Mutations in a nanobody designed against a bacterial DUF4332 domain-containing protein

Target, the DUF4332 domain-containing protein: MGNGTTRKRVIKYTEVKKKMATKKERTRSYPIKTIEGINKVHAGKLARVDIKTTGALLKHSITRRDREELAKKAGISKKLILEWANLSDLLRIKGVGEEYSDMLEEVGVDTVKELKMRNVGNLHPAIKNYCDKSRLVRKAPSQKQVASWITQAKVMKPMLKY

Starting nanobody: QVQLQESGGGLVQAGGSLRLSCAASGRLFSVKAMGWFRQAPGKEREFVAAIRIIGGITYDADSVKGRFAISRDNAKNTVYLQMNSLKPEDTAVYYCAAKATRSDEFGEEDMNYWGQGTQVTVSS

A model of the two together, with the target as the first chain:
């Protein structure tokens, strides 16, 4: 009765706490493989330290020290951890998926913090120029879409510290 | 999600030249670099050369520096490996590979996509 009952209660509490945290989570979160640069080997290393979503990666990567500790524990370079944390941060924006988050990174918008400081009148032409030159993005975002992203970035909870 | 198709392999005499091509298709927005690895019989796959998609910065293994040149055709999403002054020790299966990270690390484990390989045989 004691150990078995205690284990059941601990399991239920953990499951309830996990469910409650998920309900209160306002940050968009995706399977970790949504980030194209995370291959099967990387995903396995991250899973061993309980990181299976972009939200989890972001939460364990908030400070430089967090990123260094995660890199050490997972056996993944701190540069890659930062790159993926930045992409995870951008993925919080509605309308920004893996294609557009990679695009934003390529035009120098690596973070939500940077995005909220950008002027749509300057950013949208830079994006369009990149899309025309590289031809990697299937459809360039409209100026209205980019403006929406900037507006969202301005009201979002800041997460990453550099 | 990204498919890579090599072509241009074959039999060539020592001192000769060959050009390999790798055409990429699929979800190319994530591809940050493309390159070539090779595997000789009984050996591990080794890095040969790579090129950044944006900026065109190239990387060469010391064993091929000055003899091989990598280049890219943006309009066709194709990279080329120009192989000059070929030696019998260049005999291998050559694999196209692509990575979806911005790091400049080009280990086998750092690549995200692989082609099926094309045989290059350099005879004496």
């Amino acid at each position: 009765m004691g150990n078995g009952t205690t284990r059941k209660r601990v399991i239920k509490y953990t499951e309830v706490k996990k469910k409650m945290a998920t309900k209160k989570e306002r940050t968009r979160s995706y399977p970790i493989k949504t980030i194209e640069g995370i291959n099967k080997v990387h995903a396995g290393k991250l899973a061993r330290v309980d990181i299976k979503t972009t939200g989890a990666l972001l939460k364990h990567s908030i400070t430089r020290r967090d990123r260094e500790e995660l890199a050490k524990k997972a056996g993944i370079s701190k540069k890659l951890i930062l790159e993926w944390a930045n992409l995870s941060d951008l993925l919080r924006i509605k309308g920004v998926g893996e294609e557009y988050s990679d695009m934003l990174e390529e035009v120098g918008v690596d973070t939500v913090k940077e995005l909220k400081m950008r002027n749509v009148g300057n950013l949208h032409p830079a994006i369009k120029n990149y899309c025309d030159k590289s031809r990697l993005v299937r459809k360039a975002p409209s100026q209205k879409q980019v403006a929406s992203w900037i507006t969202q970035a301005k009201v979002m909870k800041p997460m990453l510290k550099y | 999600q990204v498919q890579l198709q090599e072509s241009g392999g074959g039999l060539v005499q020592a001192g000769g030249s060959l050009r390999l091509s790798c055409a990429a298709s699929g979800r190319l927005f994530s591809v940050k670099a493309m390159g070539w690895f090779r595997q000789a019989p009984g050996k591990e796959r080794e890095f040969v050369a790579a090129i950044r998609i944006i900026g065109g910065i190239t990387y060469d293994a010391d064993s091929v520096k000055g003899r091989f040149a990598i280049s890219r055709d943006n309009a066709k999403n194709t990279v080329y490996l120009q192989m000059n002054s070929l030696k019998p020790e260049d005999t291998a299966v050559y694999y196209c590979a692509a990575k979806a990270t911005r790091s400049d690390e080009f280990g086998e484990e750092d690549m995200n996509y692989w082609g099926q390989g094309t045989q290059v045989t350099v005879s004496s």

Every verdict on binding comes from assessing a predicted structure, so both structures and outcomes are computed rather than measured. Numbering is sequential along each chain, not by an antibody scheme, and all mutations are in the binder.

The target site is largely acidic, with Glu36, Glu83, Glu98, Glu99, Asp102, Glu105 and Glu106 accompanied by nonpolar Leu80 and Leu136. The binder meets it mainly through its CDR1 and CDR3 loops.

The first mutant combines Phe29→Glu and Tyr113→Arg. In CDR1, Phe29 lies against target Glu98, Glu99, Asp102 and Leu136, while Tyr113 in CDR3 hydrogen-bonds to target Glu36. Predicted binding is much weaker, with no reliable pose. Placing a carboxylate among acids may contribute.

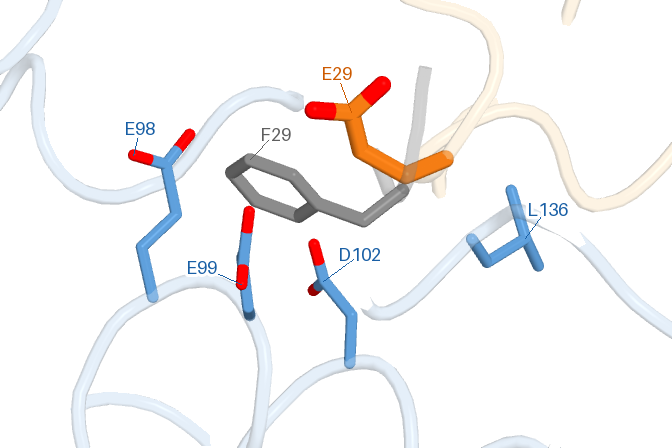
Phe29→Glu beside target Glu98, Glu99, Asp102 and Leu136, with the old side chain gray, the new one orange and target residues blue. Only one of the repeated predictions is pictured each time, with dashes for its possible hydrogen bonds; some don't hold up in repeat predictions, and the text doesn't count them.

Ile57→Thr and Ala100→Leu alter a CDR2 residue without lasting target contact and a CDR3 residue touching target Glu36. The pair is predicted to be neutral and is not kept. Leu100 still meets that glutamate, suggesting room for a larger side chain.

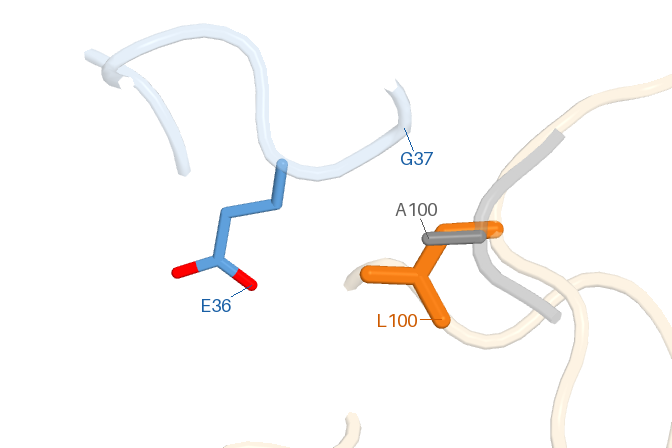
Ala100→Leu beside target Glu36 and Gly37.

Lys32→Arg comes with Asn112→His. Lys32 in CDR1 forms salt bridges with target Asp102 and Glu106, and Asn112 in CDR3 hydrogen-bonds to the target backbone at Glu36 and Gly37. The mutant is predicted to be strongly deleterious and cannot be placed confidently. Since arginine preserves the charge, shape or hydrogen-bond geometry may be at fault.

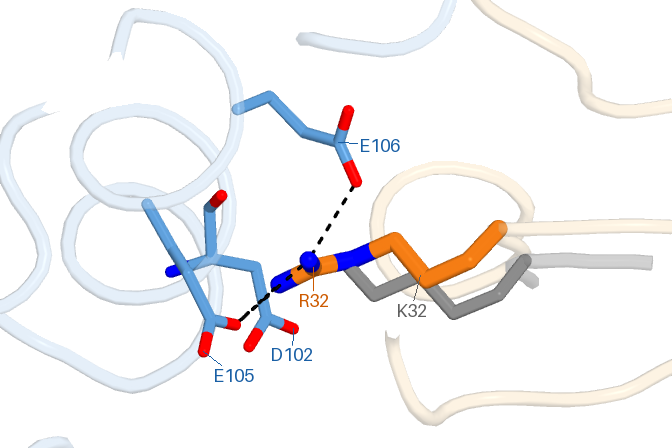
Lys32→Arg near target Asp102, Glu105 and Glu106.

Phe29→Tyr and Tyr113→Leu change the ring beside target Leu136 and the hydrogen-bond partner of target Glu36. They are predicted to destabilize the complex. The pose is uncertain, but leucine's inability to make that hydrogen bond is one possible cause.

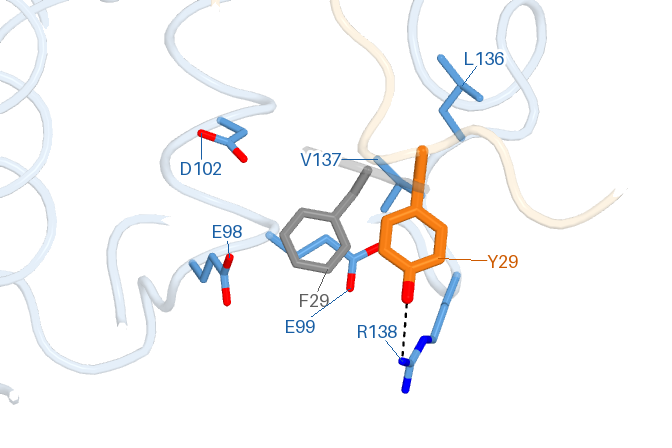
Phe29→Tyr among target Glu98, Glu99, Asp102 and Leu136.

Glu109→Asn and Asn112→Tyr replace CDR3 residues that hydrogen-bond to one target loop, the former at Asn39 and the latter at Glu36 and Gly37. Predicted binding falls sharply, and no dependable pose emerges. Tyrosine may be too bulky to reproduce asparagine's close approach to the backbone.

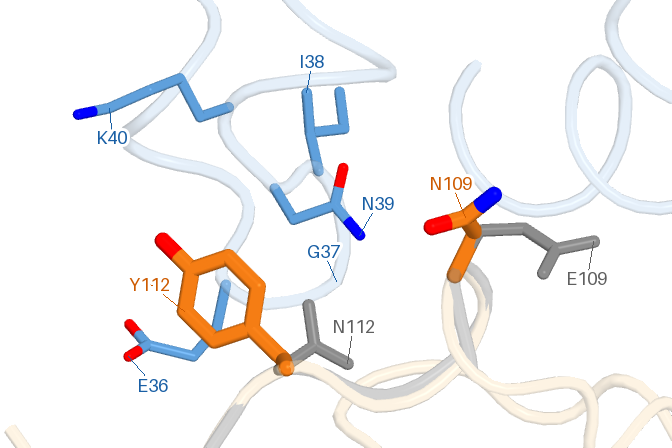
Asn112→Tyr and Glu109→Asn, laid onto the earlier design's pose, beside target Glu36 to Lys40.

Arg27→Ser and Phe29→Ser shorten two CDR1 side chains, one paired with target Glu98 and the other resting on target Leu136 and nearby acids. The combination is predicted to be very harmful. The pose is unresolved, perhaps because serines supply neither the charge nor the broad surface.

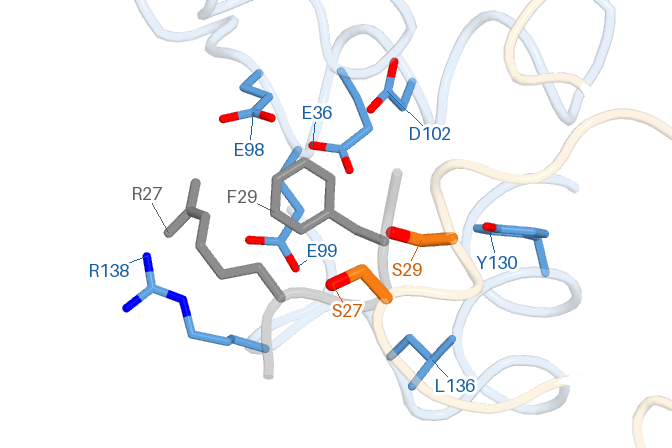
Phe29→Ser and Arg27→Ser near target Glu98, Glu99, Leu136 and Arg138.

Ala100→Val and Ser103→Pro affect CDR3, where the alanine touches target Glu36 and the serine grazes target Leu80 and Glu83. Predicted binding is about the same, so the starting nanobody remains the best design so far. Pro103 settles against target Lys79 and Leu80, but binder Lys32 loses its bridge to target Asp102, and such gains and losses may cancel.

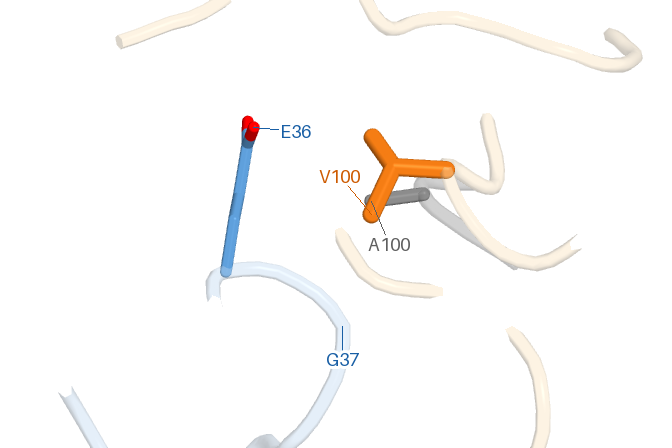
Ala100→Val beside target Glu36 and Gly37.

Ala100→Asn, next to target Glu36, is paired with Arg102→Asn in CDR3. The arginine contacts target Glu83 and forms salt bridges with target Glu105 and Asp110. The mutant is predicted to destabilize the complex greatly and has no trustworthy pose. Loss of a positive charge among acids is a plausible reason.

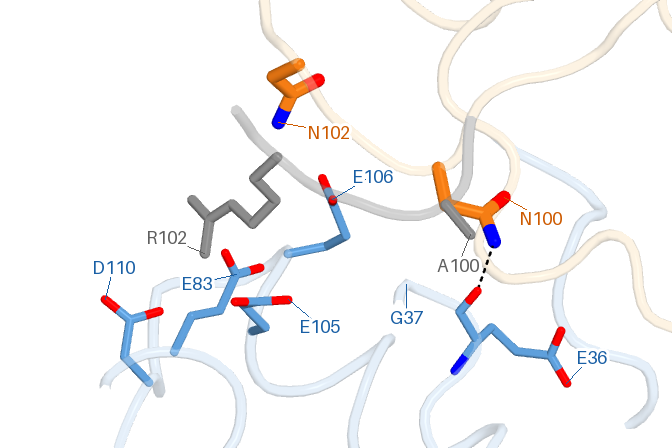
Arg102→Asn and Ala100→Asn with target Glu36, Glu83, Glu105 and Asp110.

Ser30→Arg and Asp110→Gln replace a CDR1 serine touching target Glu36 and a CDR3 aspartate with no regular target partner. The pair is predicted to be strongly beneficial and becomes the best design so far. Arg30 forms salt bridges with target Glu83, Asp102 and Glu105, while Gln110 only brushes target His42 and Leu80. Binder Arg102 also gains bridges to target Asp102 and Glu106. The contacts point to the new arginine, although both mutations shift the charge in a direction that suits an acidic site.

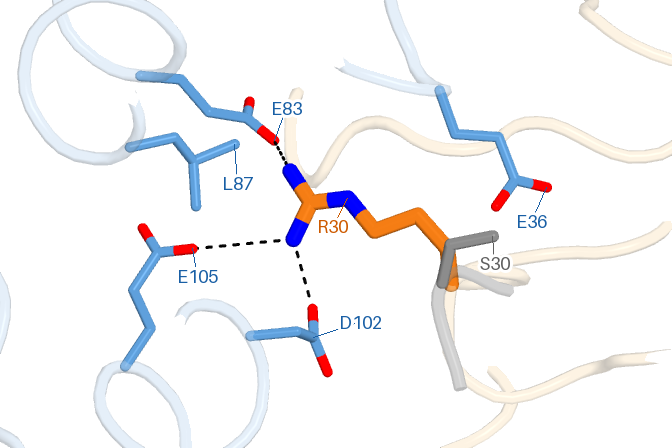
Ser30→Arg among target Glu36, Glu83, Asp102 and Glu105.

On this background, Thr101→Ile and Ser103→Tyr alter a CDR3 threonine lying against target Gly37 and Leu80 and the serine near target Glu83. Predicted binding is far weaker. The model finds no firm pose, possibly because the larger side chains crowd the interface.

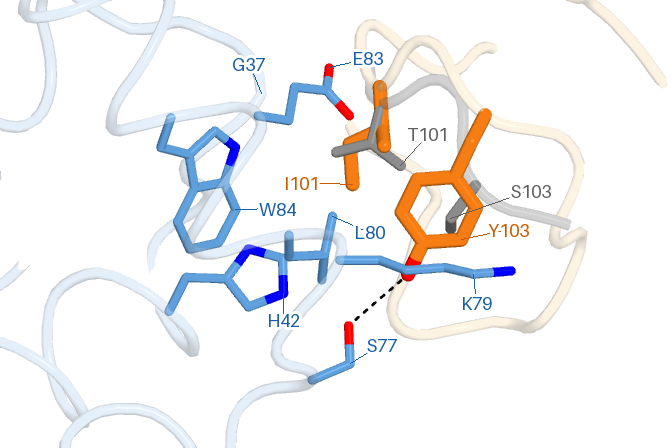
Thr101→Ile and Ser103→Tyr near target Gly37, Lys79, Leu80 and Glu83.

Phe29→Tyr, at the ring beside target Leu136, now accompanies Arg102→Val, which replaces the partner of target Asp102, Glu105 and Glu106. This mutant is predicted to be highly deleterious. Val102 keeps the backbone hydrogen bond to target Glu83 but cannot form salt bridges, which probably explains much of the loss. Tyr29 rests on target Glu99 and Leu136.

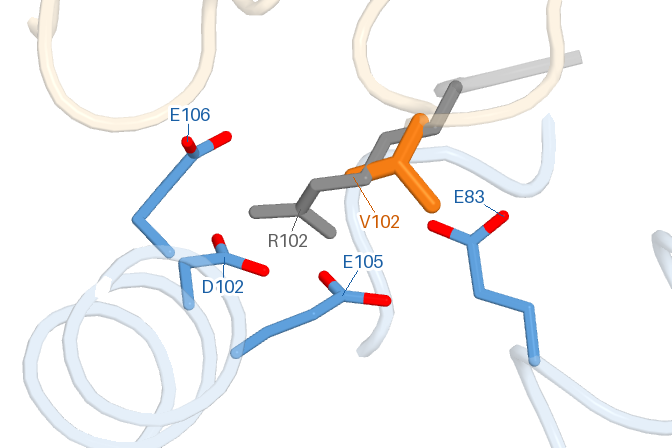
Arg102→Val with target Glu83, Asp102, Glu105 and Glu106.

Arg27→Trp and Glu109→Leu replace residues that now form salt bridges with target Glu99 and Lys45, respectively. The change is predicted to be severely harmful and leaves the pose in doubt. Nonpolar side chains are presumably poor partners for these charges.

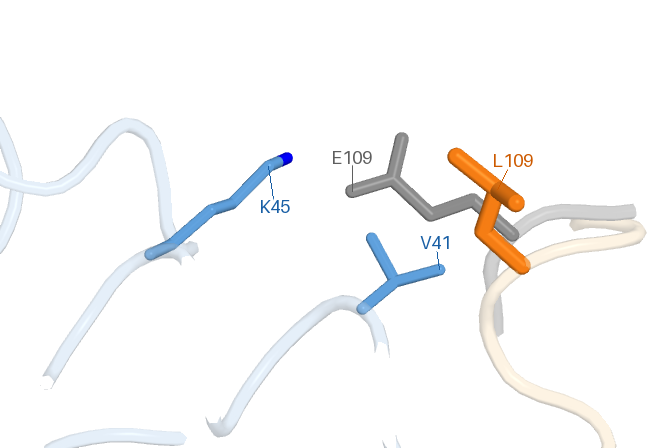
Glu109→Leu beside target Val41 and Lys45.

Phe29→Tyr is next combined with Ala100→Leu. The phenylalanine touches target Glu98, Glu99, Asp102 and Leu136, and the alanine touches target Glu36. The pair is predicted to stabilize the complex, and both mutations are carried forward. Tyr29 adds a hydrogen bond to target Glu99, and Leu100 stays on target Glu36. Binder Arg30 trades its bridges to target Glu83 and Glu105 for ones to Glu36 and Glu98. The hydroxyl may help, in which case the earlier Tyr29 mutants would reflect their accompanying mutations, but its effect is not isolated.

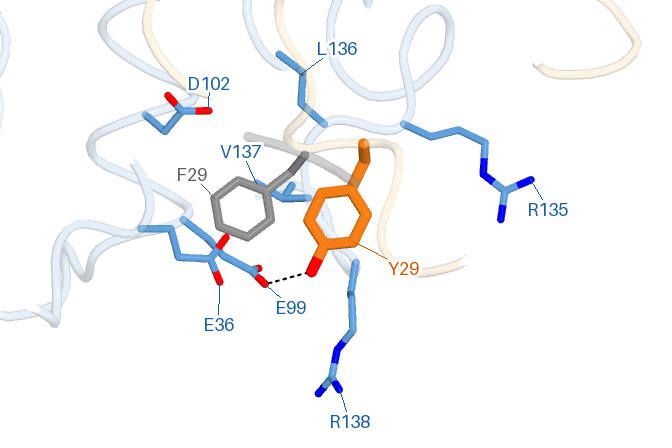
Phe29→Tyr near target Glu36, Glu99, Asp102 and Leu136.

Tyr29→Phe and Arg30→Ser restore two starting residues, replacing the hydrogen-bond donor to target Glu99 and the arginine paired with target Glu36, Glu98 and Asp102. Predicted binding drops steeply. Ser30 hydrogen-bonds to target Glu36 and Asp102, apparently a poor substitute for salt bridges. Binder Gln110 is still present, which supports a role for Arg30 in the earlier gain.

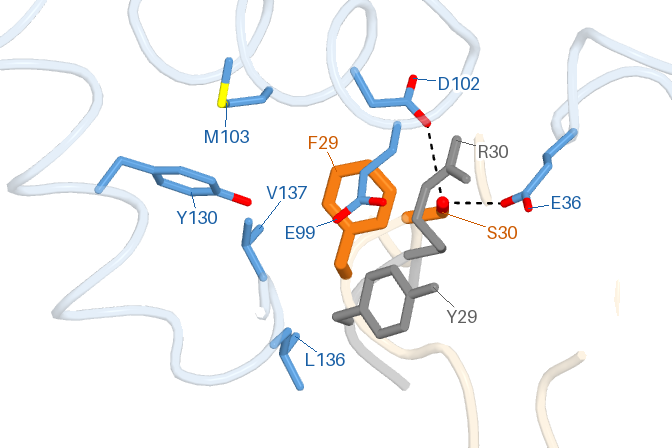
Tyr29→Phe and Arg30→Ser with target Glu36, Glu99, Asp102 and Leu136.

Arg102→Leu and Asn112→His replace the arginine bridging target Glu83, Asp102 and Glu106 and the asparagine bonded to the backbone of target Gly37. They are predicted to be strongly deleterious, and no clear pose results. Either lost interaction could contribute, since earlier mutants involving each position also fare badly.

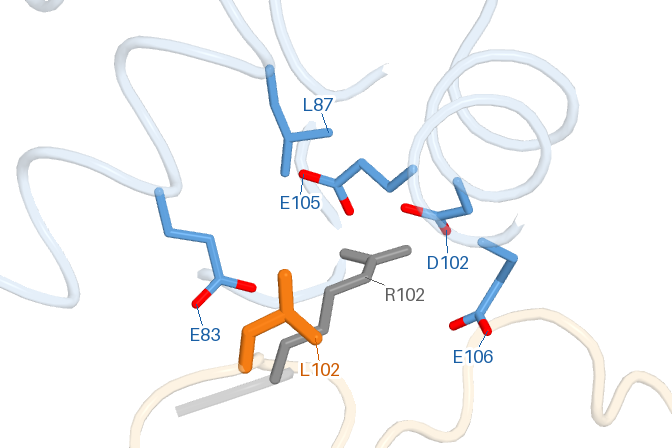
Arg102→Leu among target Glu83, Asp102, Glu105 and Glu106.

Tyr29→Phe and Ser103→Gly remove the hydroxyl bonded to target Glu99 and trim a residue with a backbone hydrogen bond to target Glu83. Predicted binding is much weaker, without a reliable pose. Besides the missing hydroxyl, glycine may make CDR3 too flexible.

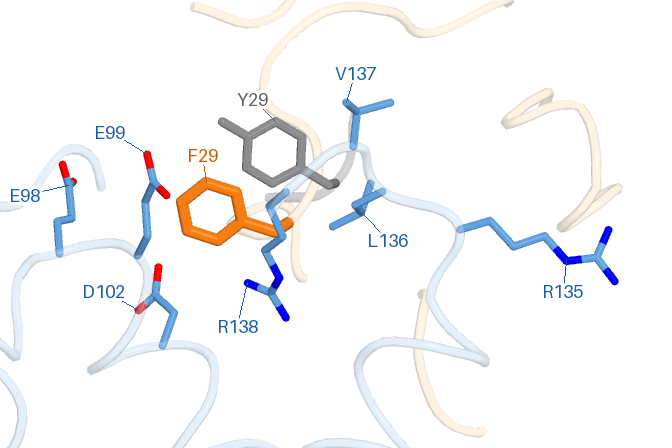
Tyr29→Phe beside target Glu98, Glu99, Asp102 and Leu136.

Leu28→Ile and Ser103→Val change a CDR1 residue with no persistent target contact and the serine bonded to target Glu83. The mutant is predicted to be helpful and becomes the best design so far. Val103 retains the backbone bond and adds contacts with target Lys79 and Leu80, while binder Glu109 now touches target Val41. Compact nonpolar packing is the likely benefit, although Ile28, still without a partner, could act indirectly.

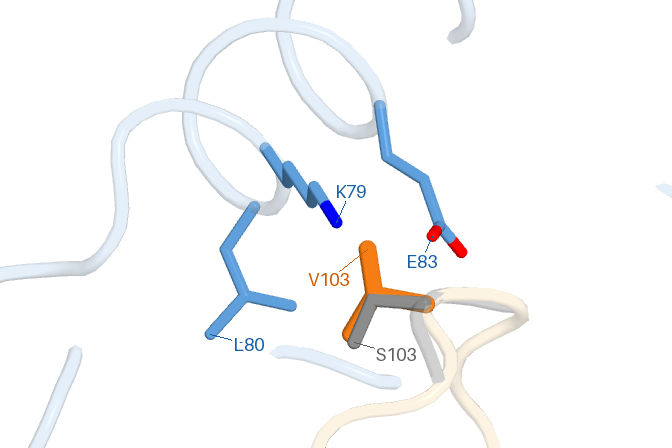
Ser103→Val with target Lys79, Leu80 and Glu83.

Arg27→Gly and Arg102→Glu replace one arginine paired with target Glu36 and Glu99 and another paired with target Glu83, Asp102 and Glu106. They are predicted to destabilize the complex severely. Gly27 makes no lasting contact, and Glu102 sits near target Glu105 and Glu106, where repulsion probably replaces attraction.

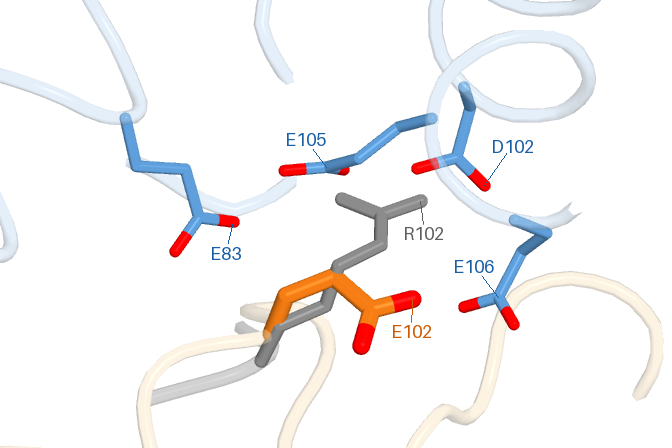
Arg102→Glu near target Glu83, Asp102, Glu105 and Glu106.

The best design overall carries Leu28→Ile, Phe29→Tyr, Ser30→Arg, Ala100→Leu, Ser103→Val and Asp110→Gln. Its interface is modelled with confidence, and its predicted binding is much stronger than that of the starting nanobody.

Final sequence: QVQLQESGGGLVQAGGSLRLSCAASGRIYRVKAMGWFRQAPGKEREFVAAIRIIGGITYDADSVKGRFAISRDNAKNTVYLQMNSLKPEDTAVYYCAAKLTRVDEFGEEQMNYWGQGTQVTVSS

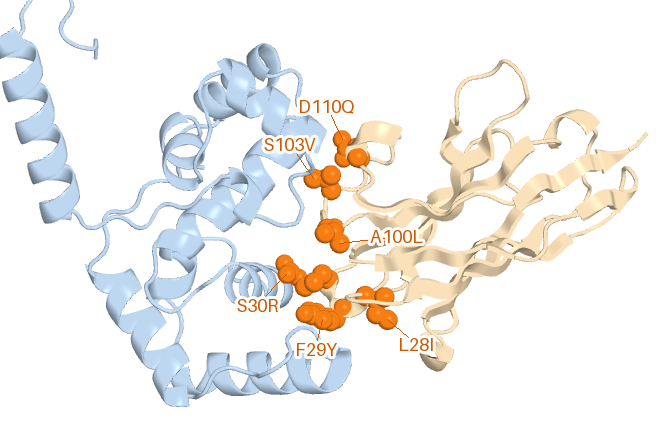
The final complex, with the target pale blue, the binder pale orange and side chains that differ from the start as orange spheres.

The predictions favor a binder that brings long, positively charged side chains to the target's acids. Binder Arg27, Arg30 and Lys32 together pair with target Glu36, Glu98, Glu99 and Asp102, while binder Arg102 engages target Glu83, Asp102 and Glu106. Around these charges, the models favor an aromatic residue at binder position 29, preferably tyrosine, against target Leu136, and a compact nonpolar residue at 103 against target Lys79 and Leu80. Binder position 100 accepts alanine, valine or leucine. Binder Thr101, Glu109 and Asn112 line the target loop around Gly37 and Asn39, and the glutamate is a well-placed acid because it faces target Lys45.

The predictions disfavor removing the interface arginines, placing acids at binder positions 29 or 102, adding bulk at 101 or 112, and using glycine or tyrosine at 103. Because every mutant changes two residues, these preferences for single positions remain inferences.